Side-chain substitutions in a minibinder against a histidine phosphatase family protein

Target, a histidine phosphatase family protein: MSDGASTAAGPVRTTVHVLRHGEVHNPAKVLYGRLPGYHLSERGRAQAAAAAEWLAGHDVVYIVASPLERAQETAAPIAESHALSIDTDDDLIESWNTFEGQKVAPGDGALRDPRNWPRLRDPRKPSWGEPYDEVAARMTAALHRARLKAAGHEAVCVSHQLPVETLRRAMTGRKLAHLPLPHSRLCNLASITSFTFDDDRLIRWGYTEPWGI

Starting minibinder, 75 residues: FNKTFEEITKEMKELYKEYLKEYDPDISEEDLEEDADDFVEDIKEGREIMSDLTLEEFYNNLLNVLFVMYLALYQ

The two are predicted to dock like this:
């Protein structure tokens, strides 16, 4: 039987799986952003377990997560099933915005009061949140750090909705859009966006919802 | 930039109604239309508050408002 070792000067093939964290317990309907103290709900823990089950047959050798509790908690069952520790990469953190900590539900949320809208008015430099090109840059840097750590194998990165979506758009040559569409253009809870590289060159990507229906 | 205020308001009303349906899939048509009309009144008030903006700048501001509403919905 062959040992499977590469004997050619071919490229090093690496896959990086980028997860969005599972559902967060948030009965007050707060935009929690980067705030500490927001943890996975019971459903979020089940979603993380489903992601770990999907990844259990994969050759994962490196796991890294956002410093926020919900991302660390989502990574935990994956780390357990692969007998790996979880590294932390600050570049995987949620995007920053000025409405963090506010209730934003319809009817009585802060965004139904037009007096709050001037905080969102900068047409050339967003004053309300982290610029998309900066999110793309830090997420791309974190993606490639994980790729190098898992060279020839697979890595897992756990991050957040807007950073993962921004990364996907940057990696696939899509414009970084302001407005999310009502369609399924955003990554779902505990979804896995996987990027496969030959050395540093992206050769394919895919999307999976291990928990979904 | 070639949208009128009426066109912008109509577009934003449509986007807001889609947001409301995502937030509350069981909302009645009557309640949906009423809340969306209230949002249109908010847009008119917002235009007065930000009268120093060009219409294009105001349109981009409204897109940012809806973006944050959707971000909160999907977080």

The site on the target combines hydrophobic residues, including Pro106, Leu111, Trp117, Leu120 and Trp128, with the positive charges of Arg20, Arg112, Arg121 and Arg185. All three binder helices meet it.

All structures and outcomes here are computed predictions, with no experiment behind them. Each variant is made from and compared with the reference, the best design so far, and its substitutions are kept only if it ranks better.

1. Binder Tyr70, in helix 3, rests against the target's Pro182. What does Y70F do? The substitution is predicted to be neutral. Phenylalanine keeps the proline contact, which suggests that the hydroxyl adds little here.

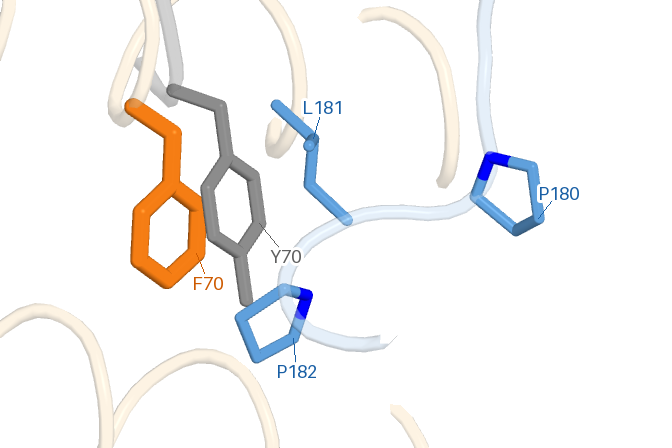
Y70F, with the old side chain gray, the new one orange, and target Pro180, Leu181 and Pro182 blue. Each close-up shows one of several predicted models, with close polar atoms joined by dashes; the discussion ignores those that don't recur across predictions.

2. Binder Asp35, in helix 2, forms a salt bridge with the target's Arg112. How does D35N fare? It ranks about the same. The uncharged asparagine only grazes Arg112, so this particular bridge seems dispensable.

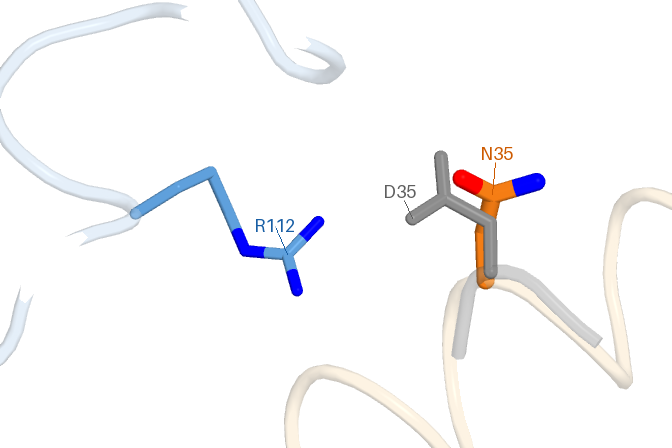
D35N beside target Arg112.

3. Binder Tyr74, at the end of helix 3, hydrogen-bonds through its backbone to the target's Arg20. What follows from Y74H? The variant ranks better and becomes the reference. Histidine only brushes target Arg20 and Gln161, which does not explain the gain. An indirect effect is possible, since binder Tyr16 gains contacts with target Pro106 and Gly107, and binder Val65 with target Leu111.

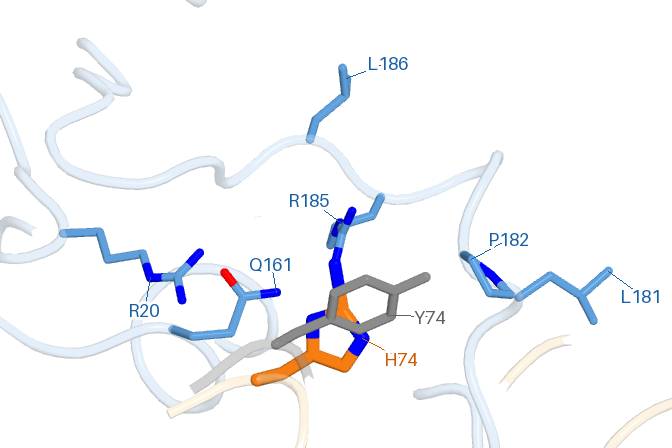
Y74H among target Arg20, Gln161, Arg185 and Leu186.

4. The binder's terminal Gln75 hydrogen-bonds to the backbone of target Val30 and Tyr32 and lies against Leu31 and Tyr32. How does Q75M compare? Predicted affinity falls. Methionine keeps the packing and reaches target Glu94, but only its backbone makes hydrogen bonds. Losing the side-chain amide is the likely cost.

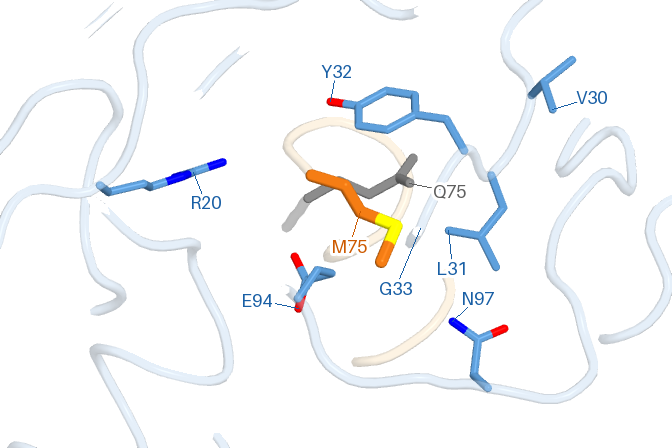
Q75M with target Val30, Leu31, Tyr32 and Glu94.

5. Binder Leu53, in the loop before helix 3, touches the target's Arg121. Does L53F change the ranking? Not appreciably. Phenylalanine touches the same arginine, while binder Asp52 loses its salt bridge to it. The ring appears to offer no net advantage.

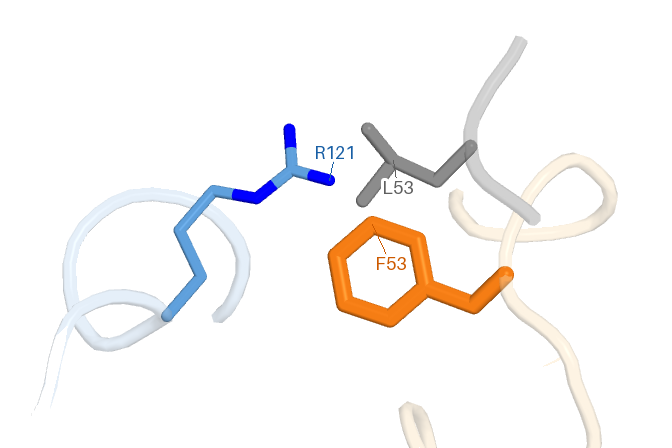
L53F next to target Arg121.

6. Binder Val65, in helix 3, nestles among target Leu111, Trp117 and Leu120. What is the effect of V65W? It is predicted to be deleterious. Tryptophan keeps these neighbours and hydrogen-bonds to the Leu111 backbone, but binder Val68 and Ala72 lose touch with target Val104 and Ala105. Its bulk probably disturbs the seating of the helix.

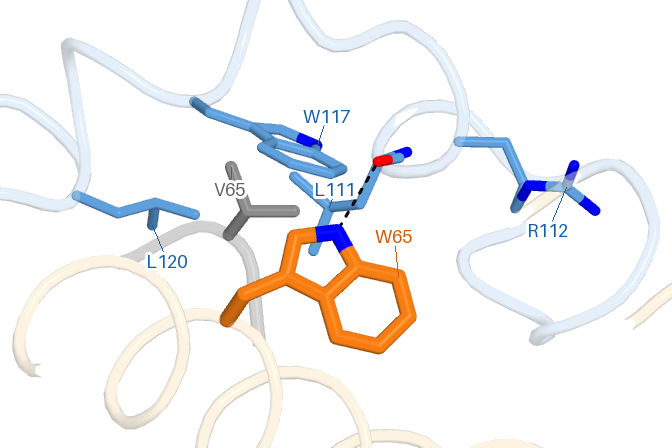
V65W among target Leu111, Trp117 and Leu120.

7. Binder Asn61 hydrogen-bonds to the target's Trp117 backbone, binder Val68 touches target Val104, Leu111 and Trp128, and binder Gln75 holds the target's Tyr32 loop. What does N61V/V68Y/Q75E do? The combination is predicted to be neutral. Valine meets target Trp117 and Arg121, and tyrosine extends to target Leu31, Asn97 and Phe99. Glutamate loses the glutamine's hydrogen bonds and sits near the like charge of target Glu94. Gains and losses may cancel, but they cannot be separated.

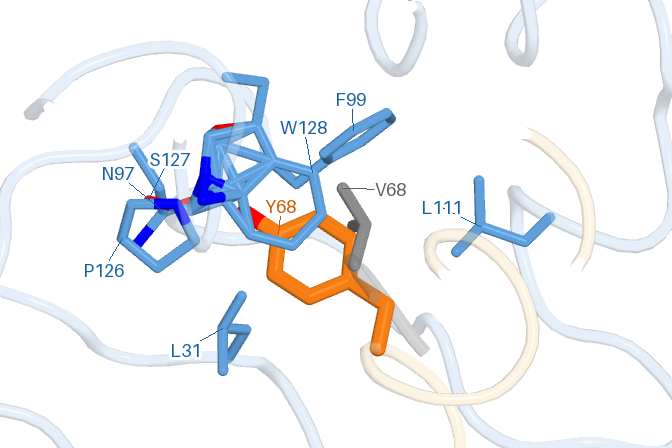
V68Y with target Leu31, Phe99, Leu111 and Trp128.

8. Binder Asp35 still pairs with the target's Arg112. What happens with D35M? The rank holds steady. Methionine gives up the bridge and touches target Gly107, again suggesting that aspartate contributes little.

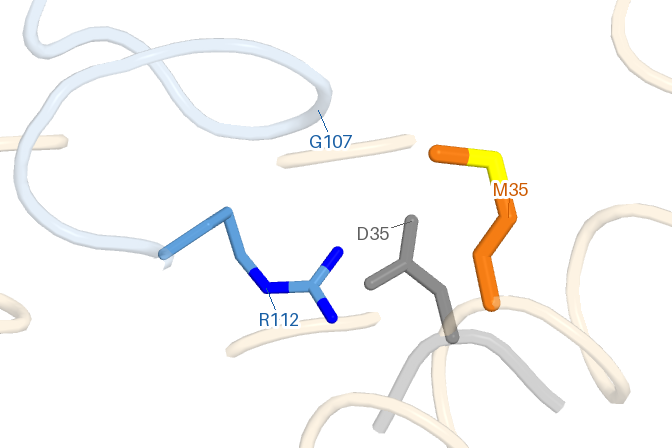
D35M near target Gly107 and Arg112.

9. Binder Phe67, in helix 3, contacts target Trp128, Leu162 and Leu179. Where does F67S rank? About level with the reference. Serine merely skims target His178, but binder Leu71 now meets target Trp128, perhaps compensating for the missing ring.

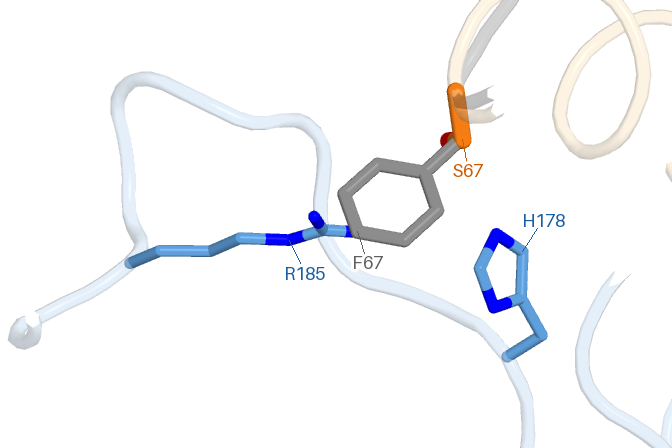
F67S near target His178 and Arg185, with the old binder laid onto the new pose.

10. Binder Leu66, in helix 3, has no consistent contact with the target. What comes of L66W? The variant ranks lower. Tryptophan reaches target Pro180, Leu181 and Pro182, while binder Leu20 loses target Pro106. Accommodating the ring may shift the binder, though the contacts give no clear cause.

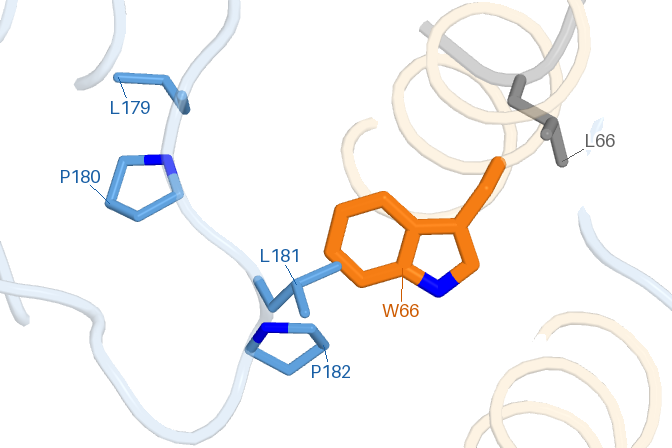
L66W alongside target Leu179 to Pro182.

11. Binder Asn64, in helix 3, hydrogen-bonds to the target's Leu120 backbone. How does N64K perform? Predicted affinity is essentially unchanged. Lysine bonds to the backbones of target Leu120 and Asp122 and touches Pro126. The cost of ordering a flexible, charged chain may offset these additions.

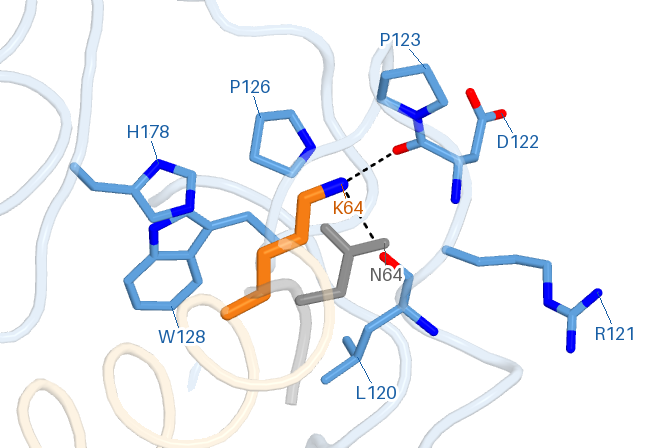
N64K with target Leu120, Asp122 and Pro126.

12. Binder Phe67 remains against target Trp128, Leu162 and Leu179. Does F67Y matter? It too is predicted to be neutral. Tyrosine contacts target Trp128 and His178. Together with the serine result, this points to a tolerant position.

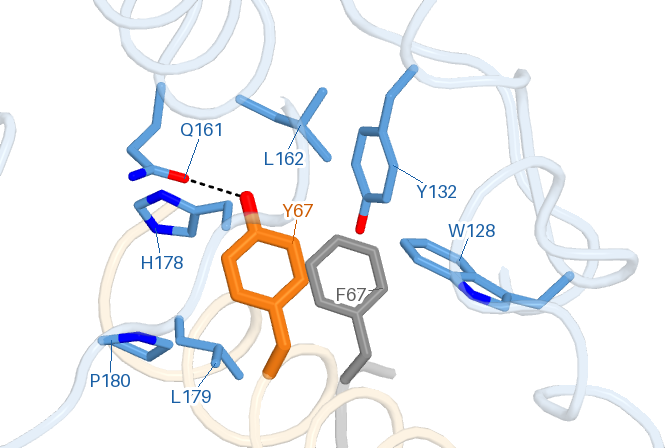
F67Y among target Trp128, Leu162, His178 and Leu179.

13. Binder Leu15, in helix 1, makes only glancing contact with the target's Leu181. What does L15Y bring? A similar rank. Tyrosine lies against target Leu181 and Pro182, a contact perhaps too peripheral to count.

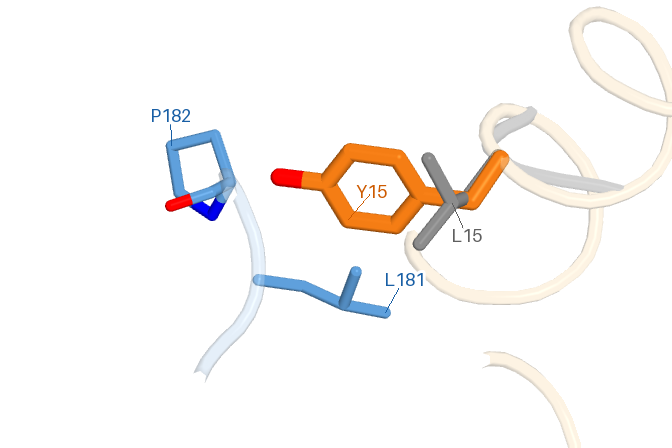
L15Y beside target Leu181 and Pro182, with the old binder laid onto the new pose.

14. Binder Asp35 pairs with target Arg112, binder Asn60 has no steady partner, and binder Asn64 bonds to the target's Leu120 backbone. How does D35T/N60F/N64E fare? It ranks higher, and all three substitutions enter the reference. Threonine scarcely reaches Arg112, and phenylalanine brushes target Pro123 and Leu179. Glutamate fits against target Leu120, Pro123 and Trp128 and hydrogen-bonds to that tryptophan. This bond plausibly contributes, but the variant isolates no single substitution.

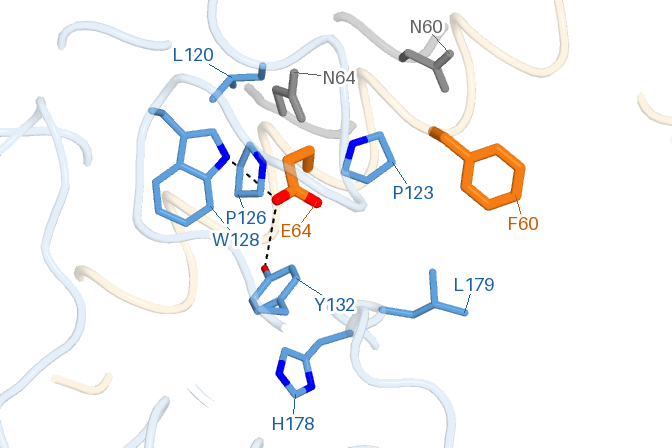
N64E/N60F with target Leu120, Pro123, Trp128 and Leu179.

15. Binder His74 now makes a backbone hydrogen bond to the target's Arg20. What does H74R do? The ranking hardly moves. Arginine keeps that bond and adds others to target Asn188 and the Leu186 backbone, but repulsion from nearby Arg20 may cancel the benefit.

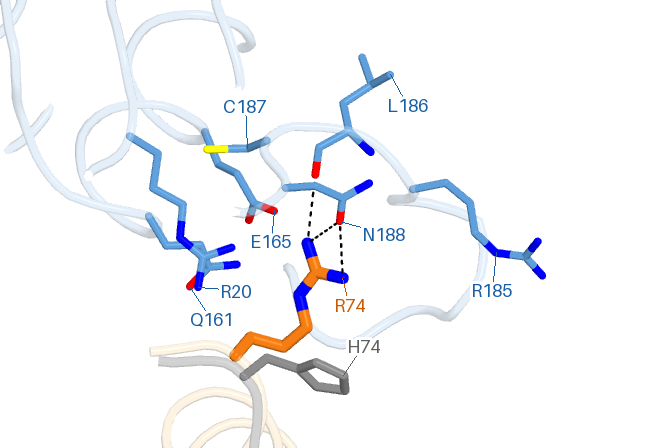
H74R near target Arg20, Leu186 and Asn188.

16. Binder Glu64 touches target Leu120 and Pro123 and hydrogen-bonds to Trp128. What follows from E64L? The variant ranks worse. Leucine still meets Leu120 and Trp128 but loses Pro123 and the hydrogen bond. This supports a role for the carboxylate as an acceptor for the indole NH, something a hydrocarbon cannot supply.

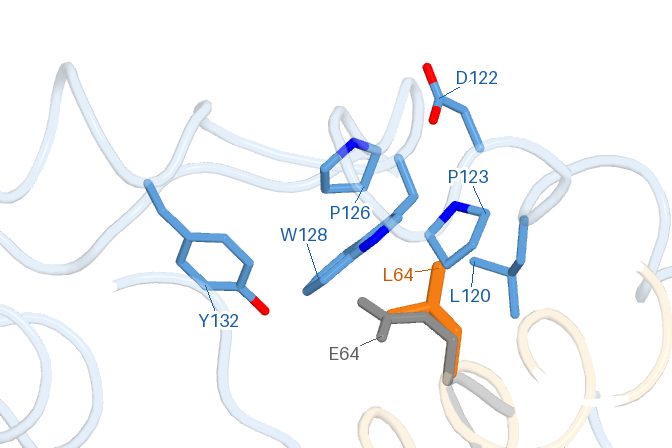
E64L among target Leu120, Pro123 and Trp128.

17. Binder Thr35 has only marginal contact with the target's Arg112. How does T35E compare? Predicted affinity rises, and this variant becomes the reference. Glutamate forms a salt bridge with Arg112. Since aspartate's bridge seems dispensable, charge alone is an unlikely explanation, and the extra methylene may allow a better pairing geometry.

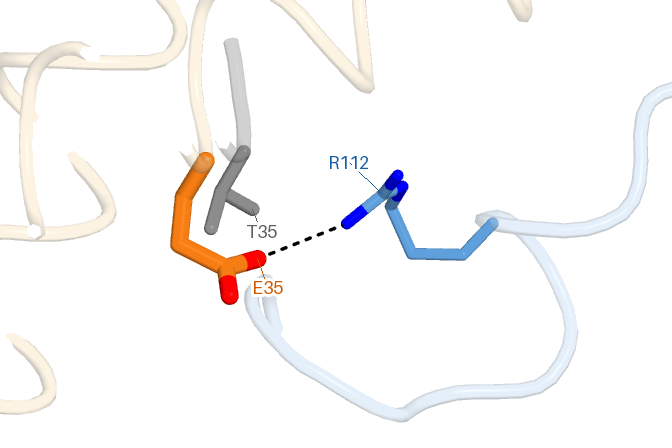
T35E beside target Arg112.

18. Binder Asp42, in helix 2, also forms a salt bridge with target Arg112 and touches Pro114 and Trp117. What is the effect of D42K? It is predicted to be deleterious. Lysine keeps the proline and tryptophan contacts but loses the bridge, and binder Tyr16 no longer packs against the arginine. Binder Asp38 pairs with it instead, apparently without making up for the charge reversal.

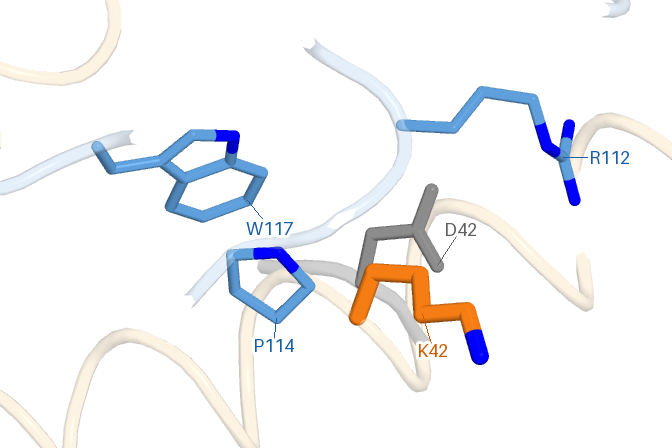
D42K with target Arg112, Pro114 and Trp117.

The best design is variant 17, which carries D35E/N60F/N64E/Y74H relative to the start. It ranks far better than the starting minibinder, and its interface is predicted with confidence.

Final sequence: FNKTFEEITKEMKELYKEYLKEYDPDISEEDLEEEADDFVEDIKEGREIMSDLTLEEFYFNLLEVLFVMYLALHQ

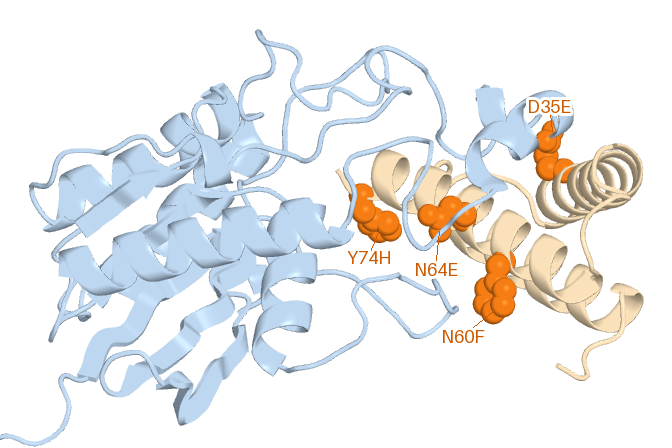
The final complex, with the target pale blue, the binder pale orange and the side chains that differ from the start as orange spheres.

The predictions favor a hydrophobic core with well-placed polar partners around it. Binder Phe39, Ile43, Leu62, Val65, Val68 and Met69 cover the target's Leu111 and Trp117 patch, while helix 1 covers target Pro106, although most of these positions are untested. The favored polar residues on the binder are Glu35 and Asp42 for target Arg112, Glu64 for target Trp128, and Gln75 for the backbone of the target's Tyr32 loop. At binder position 74, histidine outranks tyrosine and arginine does about as well as histidine. The separate contribution of binder Phe60 is unknown.

Binder positions 15, 53, 67 and 70 accept the substitutions tried without predicted gain. The predictions argue against tryptophan at 65 or 66, lysine at 42, and nonpolar replacements for the hydrogen-bonding side chains at 64 and 75.